Student: The target is the transcription regulator PadR N-terminal domain-containing protein from an Anaerolineaceae bacterium: MPGRHFNSRMGRGRGMRLRLIDPIILLSLHQEPAHGYSLMEALNKYGLVQIDISVLYRTLHQMEDMGWVTSFQEQESSQGPPRRVYHITTDGENVLAQYISDLEMRKDAMQRIIGDYQEHIKGNHTD

The starting minibinder is: ELTLAEQMKRLARKNMAKVLEEVAKALEAAEGMPPEERRAVYKRMRGRIKSNLYLAKQRREWLQ

Co-folded model of the target and the binder:
């Protein structure tokens, strides 16, 4: 599909999924260092299935550029694909906390909508 | 009562102000460091500014 039409609409939908990718990756690395395979499993655990592996590595590159993670090659003579182990930094831990705070605010907004609906359909009037 | 969009805008402005204050302190503290150490501080501070701008963009895009 050429990228010349409606990229904003496609980007909007993919942007929502990609936003959950960041906090999941950081949470996983906060628990233990990991390489790409383990991080794909973490994404799947939270229901982000069929994420392109190139998206994952692009995200990790951006995180390293912003100082959220560091990485090291685990083996010097790689005969196959390089295996890099990623570690969260102190800055990454602070960013993770900000993502969690953002998620809490969104949860609260959604719970308001759900609560208003539930109050409406029950027919009960409280205050 | 603030809308979600207004809450996110206030958070972004507060976070940027805090980051810029931290950057100013770090650059002042780095003045007496050797050049290599000072350059590492500059790189780290640039990363923190990039980080804050990235997070602000993410928050704005979630609202739209």

Tutor: Every structure and binding effect here is computed, not measured.

Student: Do the binder swaps N15A, S51T, Q58E and W62Y leave binding intact? Asn15 grazes target Gln98, Ser51 contacts Met66 and Trp68, Gln58 makes a backbone hydrogen bond with Arg19, and Trp62 rests against Arg19, Leu103 and Arg106.

Tutor: Yes, predicted binding improves, making this mutant the template. Thr51 keeps a hydrogen bond to target Trp68 and Tyr62 lies against Arg106, while Ala15 and Glu58 touch little. Contacts shrink overall, so they don't explain the gain.

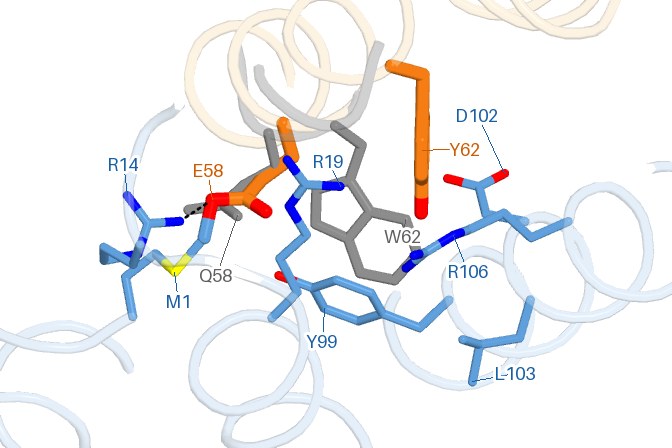
W62Y and Q58E near target Arg19 and Arg106, with old side chains gray, new ones orange and target residues blue. Only one of the repeated predictions is pictured each time, with dashes for its possible hydrogen bonds; the text goes by what most predictions agree on, which may be fewer bonds.

Student: Explain what M8F, A26G, E31K and G47N do. Met8 sits against target Asp102 and Met105, Gly47 brushes Met66, and the others lack steady contact.

Tutor: They enhance predicted binding and enter the template. Phe8 keeps the same partners and Asn47 settles against target Met66, though binder Lys50 loses its salt bridge to Asp65. Fuller packing beside the methionines may be responsible.

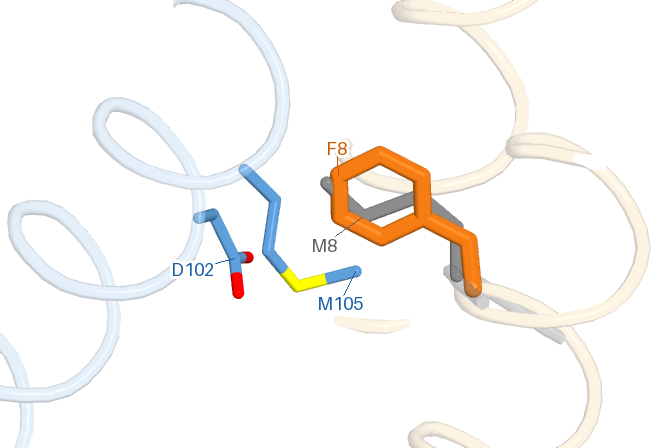
M8F beside target Asp102 and Met105.

Student: Would you expect L11P, L55F, E58D and E61P to loosen the hold? Leu11 skims target Asp102 and Met105, Leu55 meets Gln98 and Tyr99, and both glutamates make backbone hydrogen bonds with Arg19.

Tutor: Yes, the modelled hold loosens greatly. The binder shifts, Phe55 meets target Trp68 and Tyr99, and the other new residues make no lasting contact. Prolines probably distort both helices.

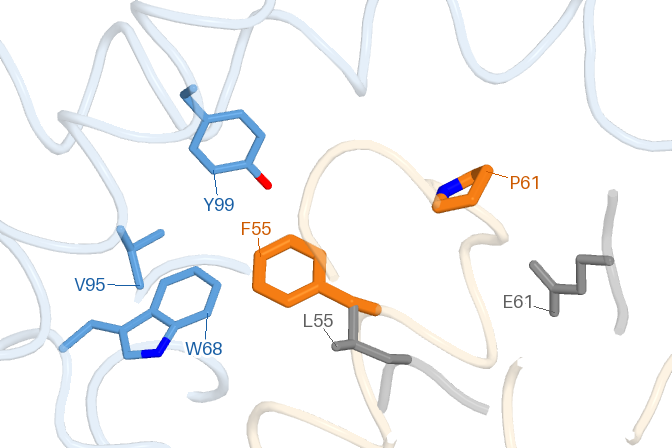
L55F and E61P, with the template overlaid, and target Trp68, Val95 and Tyr99.

Student: Tell me if F8L, L55N, E58K and R59Q compromise binding. Besides the contacts at 8, 55 and 58, Arg59 hydrogen-bonds to target Gln98 and salt-bridges to Asp102.

Tutor: Yes, predicted binding suffers badly, and no reliable arrangement emerges. Glutamine cannot make that salt bridge, and asparagine may be too polar to lie against target Tyr99.

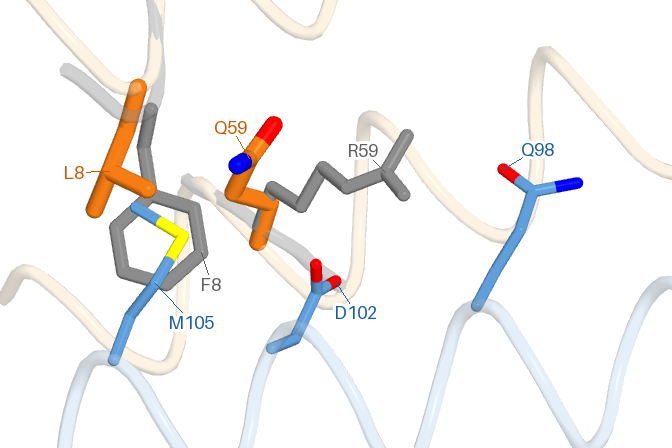
F8L and R59Q overlaid on the template, by target Gln98, Asp102 and Met105.

Student: Do R48W, K50L, K57L and E61K leave binding intact? Arg48 pairs with target Asp91, Lys50 grazes Asp65, Lys57 is free, and Glu61 bonds with Arg19.

Tutor: No, predicted binding is severely impaired, with placement uncertain. Removing positive charges beside the target's aspartates, while adding one near Arg19, plausibly spoils the charge match.

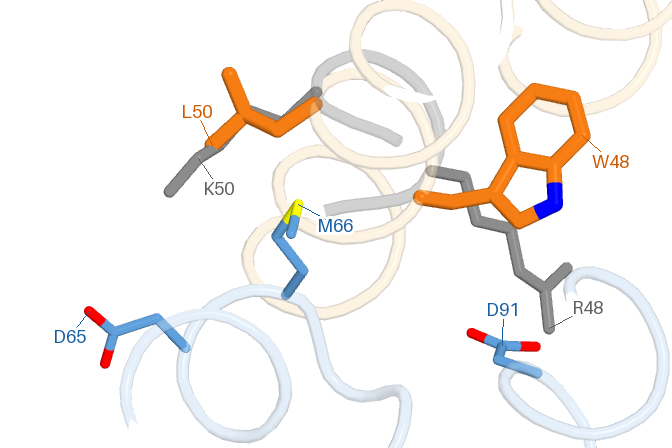
R48W and K50L overlaid on the template, by target Asp65, Met66 and Asp91.

Student: Explain what Y54D, E61N and Y62D do. Tyr54 hydrogen-bonds to target Asp22 and covers Met66 and Trp68; Glu61 meets Arg19, and Tyr62 both Arg19 and Arg106.

Tutor: They sharply weaken predicted binding, leaving no trustworthy pose. Aspartates cannot replace the rings' broad surfaces, and Asp54 might repel target Asp22.

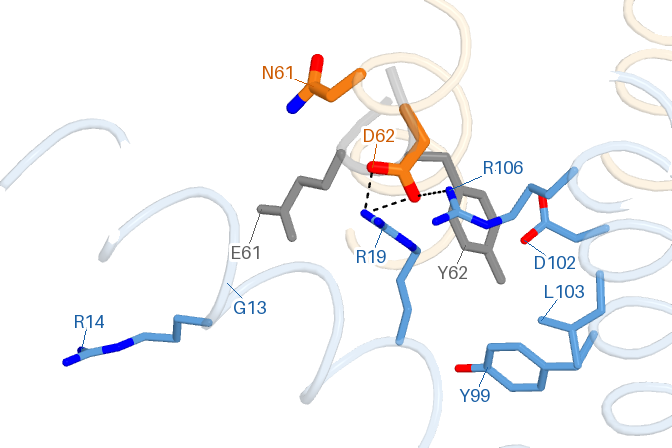
Y62D and E61N near target Arg19 and Arg106.

Student: Would you expect L4K, F8Y and E61R to loosen the hold? Leu4 and Phe8 lean on target Met105, and Glu61 adjoins Arg19.

Tutor: Yes, the computed hold loosens. Lys4 and Tyr8 lose contact, suggesting this patch prefers nonpolar partners, and Arg61 brings a like charge close to target Arg19.

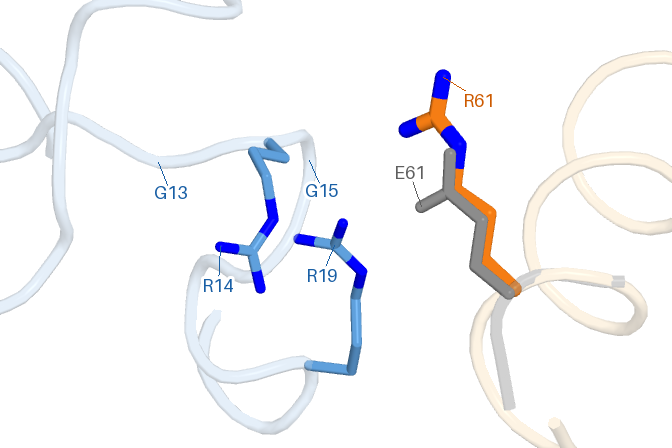
E61R near target Arg14 and Arg19.

Student: Tell me if A15N, E61D and Y62F compromise binding. Ala15 has no steady partner, Glu61 contacts target Arg19, and Tyr62 Arg19 and Arg106.

Tutor: Yes, predicted binding declines. Yet Asn15 hydrogen-bonds to target Gln98, Asp61 keeps the backbone bond, and Phe62 adds Met16. The contacts leave this loss unexplained.

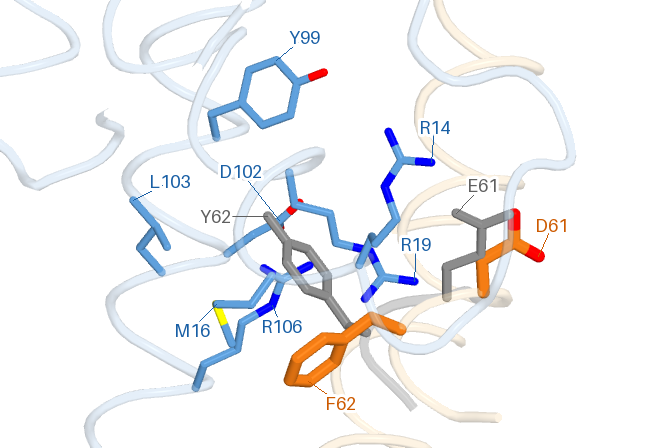
Y62F and E61D near target Met16, Arg19 and Arg106.

Student: Do E1D, L55V and R59K leave binding intact? Glu1 brushes target Arg112, while Leu55 and Arg59 engage Gln98, Tyr99 and Asp102 between them.

Tutor: No, predicted binding drops steeply, without a dependable pose. Valine is shorter and less suited to helices, and lysine may not reproduce arginine's hydrogen bonding.

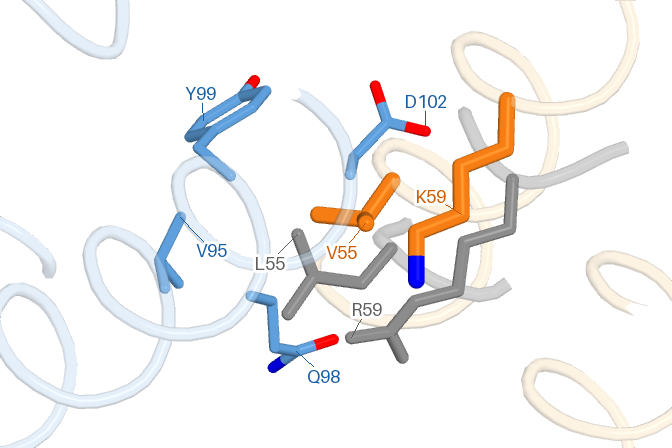
L55V and R59K by target Gln98, Tyr99 and Asp102.

Student: Explain what the reversions F8M, N47G and Y62W do. Phe8 touches target Asp102 and Met105, Asn47 Met66, and Tyr62 Arg19 and Arg106.

Tutor: They impair predicted binding. Met8 keeps its partners and Trp62 meets target Asp102 and Arg106, but Gly47 hardly reaches Met66, and binder Glu58 approaches Asp22. Lost packing or repulsion could contribute.

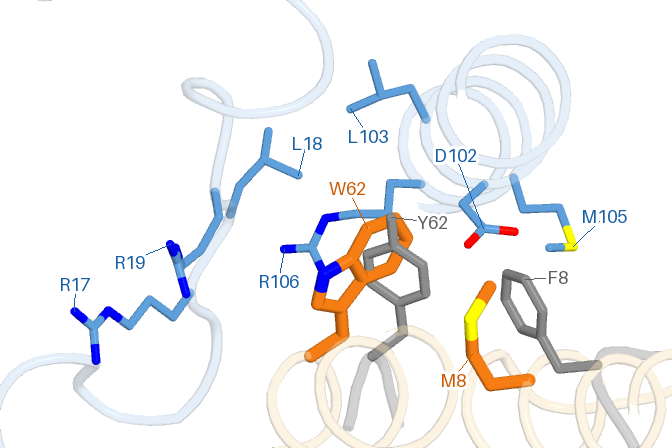
Y62W and F8M near target Asp102, Met105 and Arg106.

Student: Would you expect L4W, Y54F, R59Q and E61Y to loosen the hold? The old residues contact target Met105, Asp22, Asp102 and Arg19, respectively.

Tutor: Yes, considerably, in the prediction. Trp4 adds target Ala109 and Phe54 still covers Met66 and Trp68, but the bonds to Asp22, Gln98, Asp102 and Arg19 disappear. Packing apparently cannot replace them.

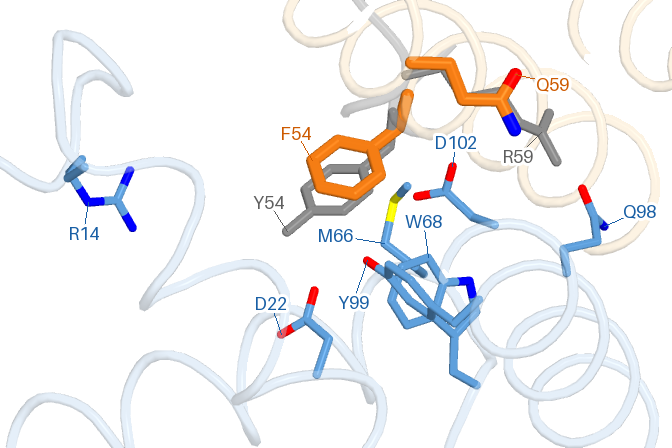
Y54F and R59Q by target Asp22, Trp68, Gln98 and Asp102.

Student: Tell me if L11I, T51I and E58Y compromise binding. Leu11 skims target Asp102 and Met105, Thr51 hydrogen-bonds to Trp68, and Glu58 to Arg19.

Tutor: Yes, predicted binding is far poorer, and the placement unresolved. Isoleucine lacks threonine's hydroxyl, so losing the bond to target Trp68 is one candidate cause.

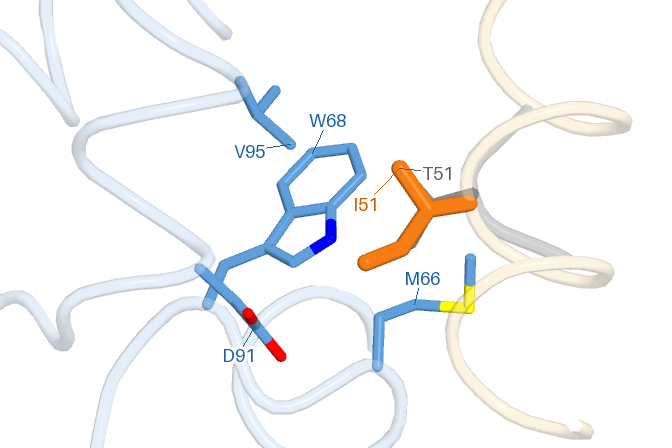
T51I near target Met66 and Trp68.

Student: Do L4Y, F8L and L55T leave binding intact? Leu4 and Phe8 rest on target Met105, and Leu55 on Gln98 and Tyr99.

Tutor: No, modelled binding deteriorates greatly, with no convincing pose. Smaller side chains at 8 and 55 may leave gaps.

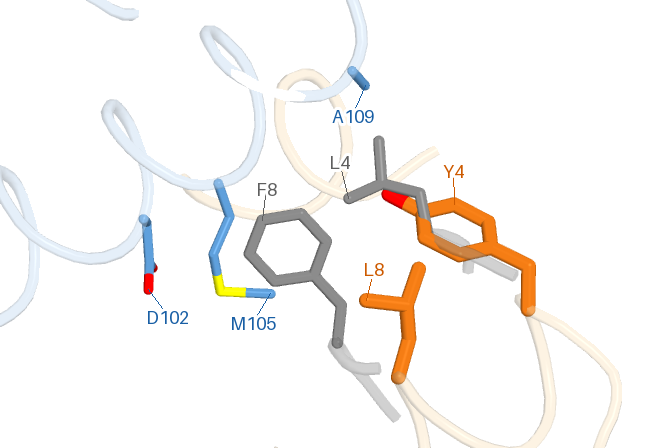
L4Y and F8L overlaid on the template, by target Asp102, Met105 and Ala109.

Student: Explain what F8M, R48N, K50H and E61N do. The old residues meet target Met105, Asp91, Asp65 (faintly) and Arg19, respectively.

Tutor: They heavily impair predicted binding. Met8 still packs, but Asn48 only grazes target Asp91, His50 brushes Met66, and Asn61 disengages. The missing salt bridge probably matters.

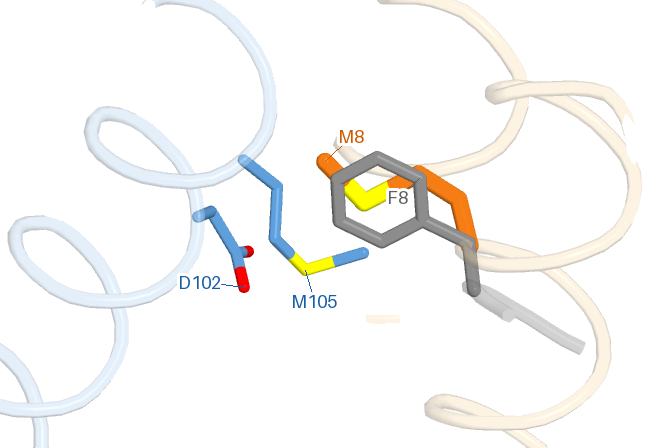
F8M beside target Asp102 and Met105.

Student: Would you expect R10Q, V19A and K50R to loosen the hold? Only Lys50 touches the target, lightly, at Asp65.

Tutor: No, the predicted hold tightens, and this mutant becomes the template. Arg50 salt-bridges to target Asp65 and lies against Met66. Its reach and flat charged end likely help, though Gln10 and Ala19, still out of contact, could act indirectly.

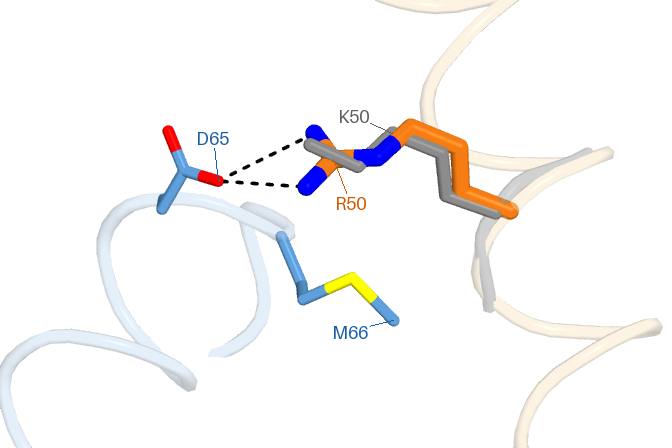
K50R beside target Asp65 and Met66.

Student: Tell me if R48K, R50K and T51Q compromise binding. The arginines pair with target Asp91 and Asp65, and Thr51 bonds to Trp68.

Tutor: Yes, predicted binding falls sharply. Lys50 still pairs with target Asp65, but Lys48 misses Asp91, Gln51 packs without the hydrogen bond, and binder Asn47 loses its contacts. Geometry seems to matter alongside charge.

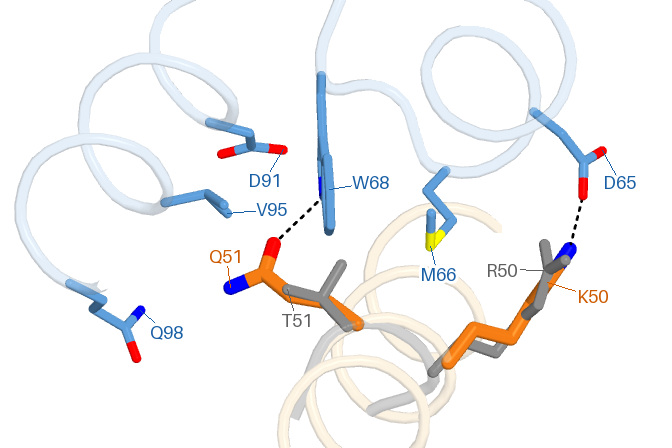
T51Q and R50K near target Asp65, Met66 and Trp68.

Student: Do Q7M, L55K and E58D leave binding intact? Gln7 grazes target Met105, Leu55 rests on Tyr99, and Glu58 brushes it.

Tutor: No, predicted binding is much weaker, although Met7 packs against target Met105 and Lys55 salt-bridges to Asp102. Asp58 may repel that same aspartate, and partly burying lysine could be costly.

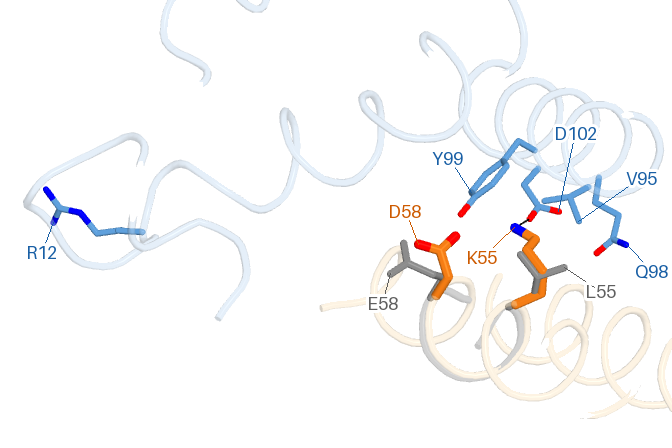
L55K and E58D near target Tyr99 and Asp102.

Student: Which design comes out best, and what does this target want?

Tutor: The template completed by R10Q, V19A and K50R, predicted to bind far better than the start, with a confident interface: ELTLAEQFKQLARKAMAKALEEVAKGLEAAKGMPPEERRAVYKRMRNRIRTNLYLAKERREYLQ

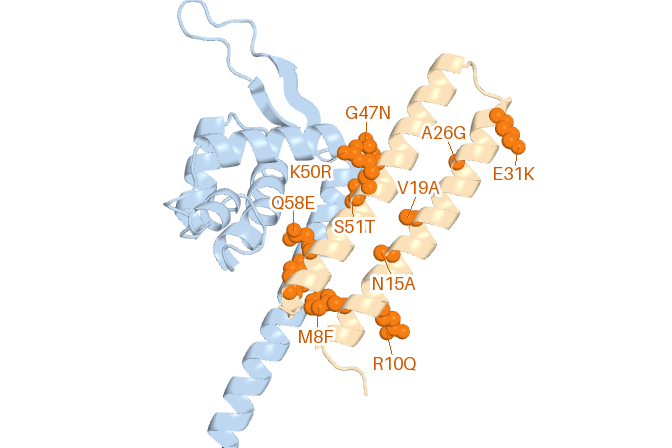
The final complex, with target pale blue, binder pale orange and changed side chains as orange spheres.

Swaps always came in groups, so individual preferences are inferences. The predictions favor binder arginines at 48, 50 and 59, facing target Asp91, Asp65 and Asp102. They favor hydroxyls on Thr51 and Tyr54, bonding to target Trp68 and Asp22, with Asn47 and the Tyr54 ring against Met66.

For packing, they favor nonpolar Leu4 and Phe8 on target Met105, Leu55 on Tyr99, and Tyr62 on Arg106, with Glu61 beside Arg19. They disfavor helix prolines, like charges close together, and trading away these hydrogen bonds or salt bridges. Every mutant replacing Leu55 fares far worse in the predictions, even when it gains contacts.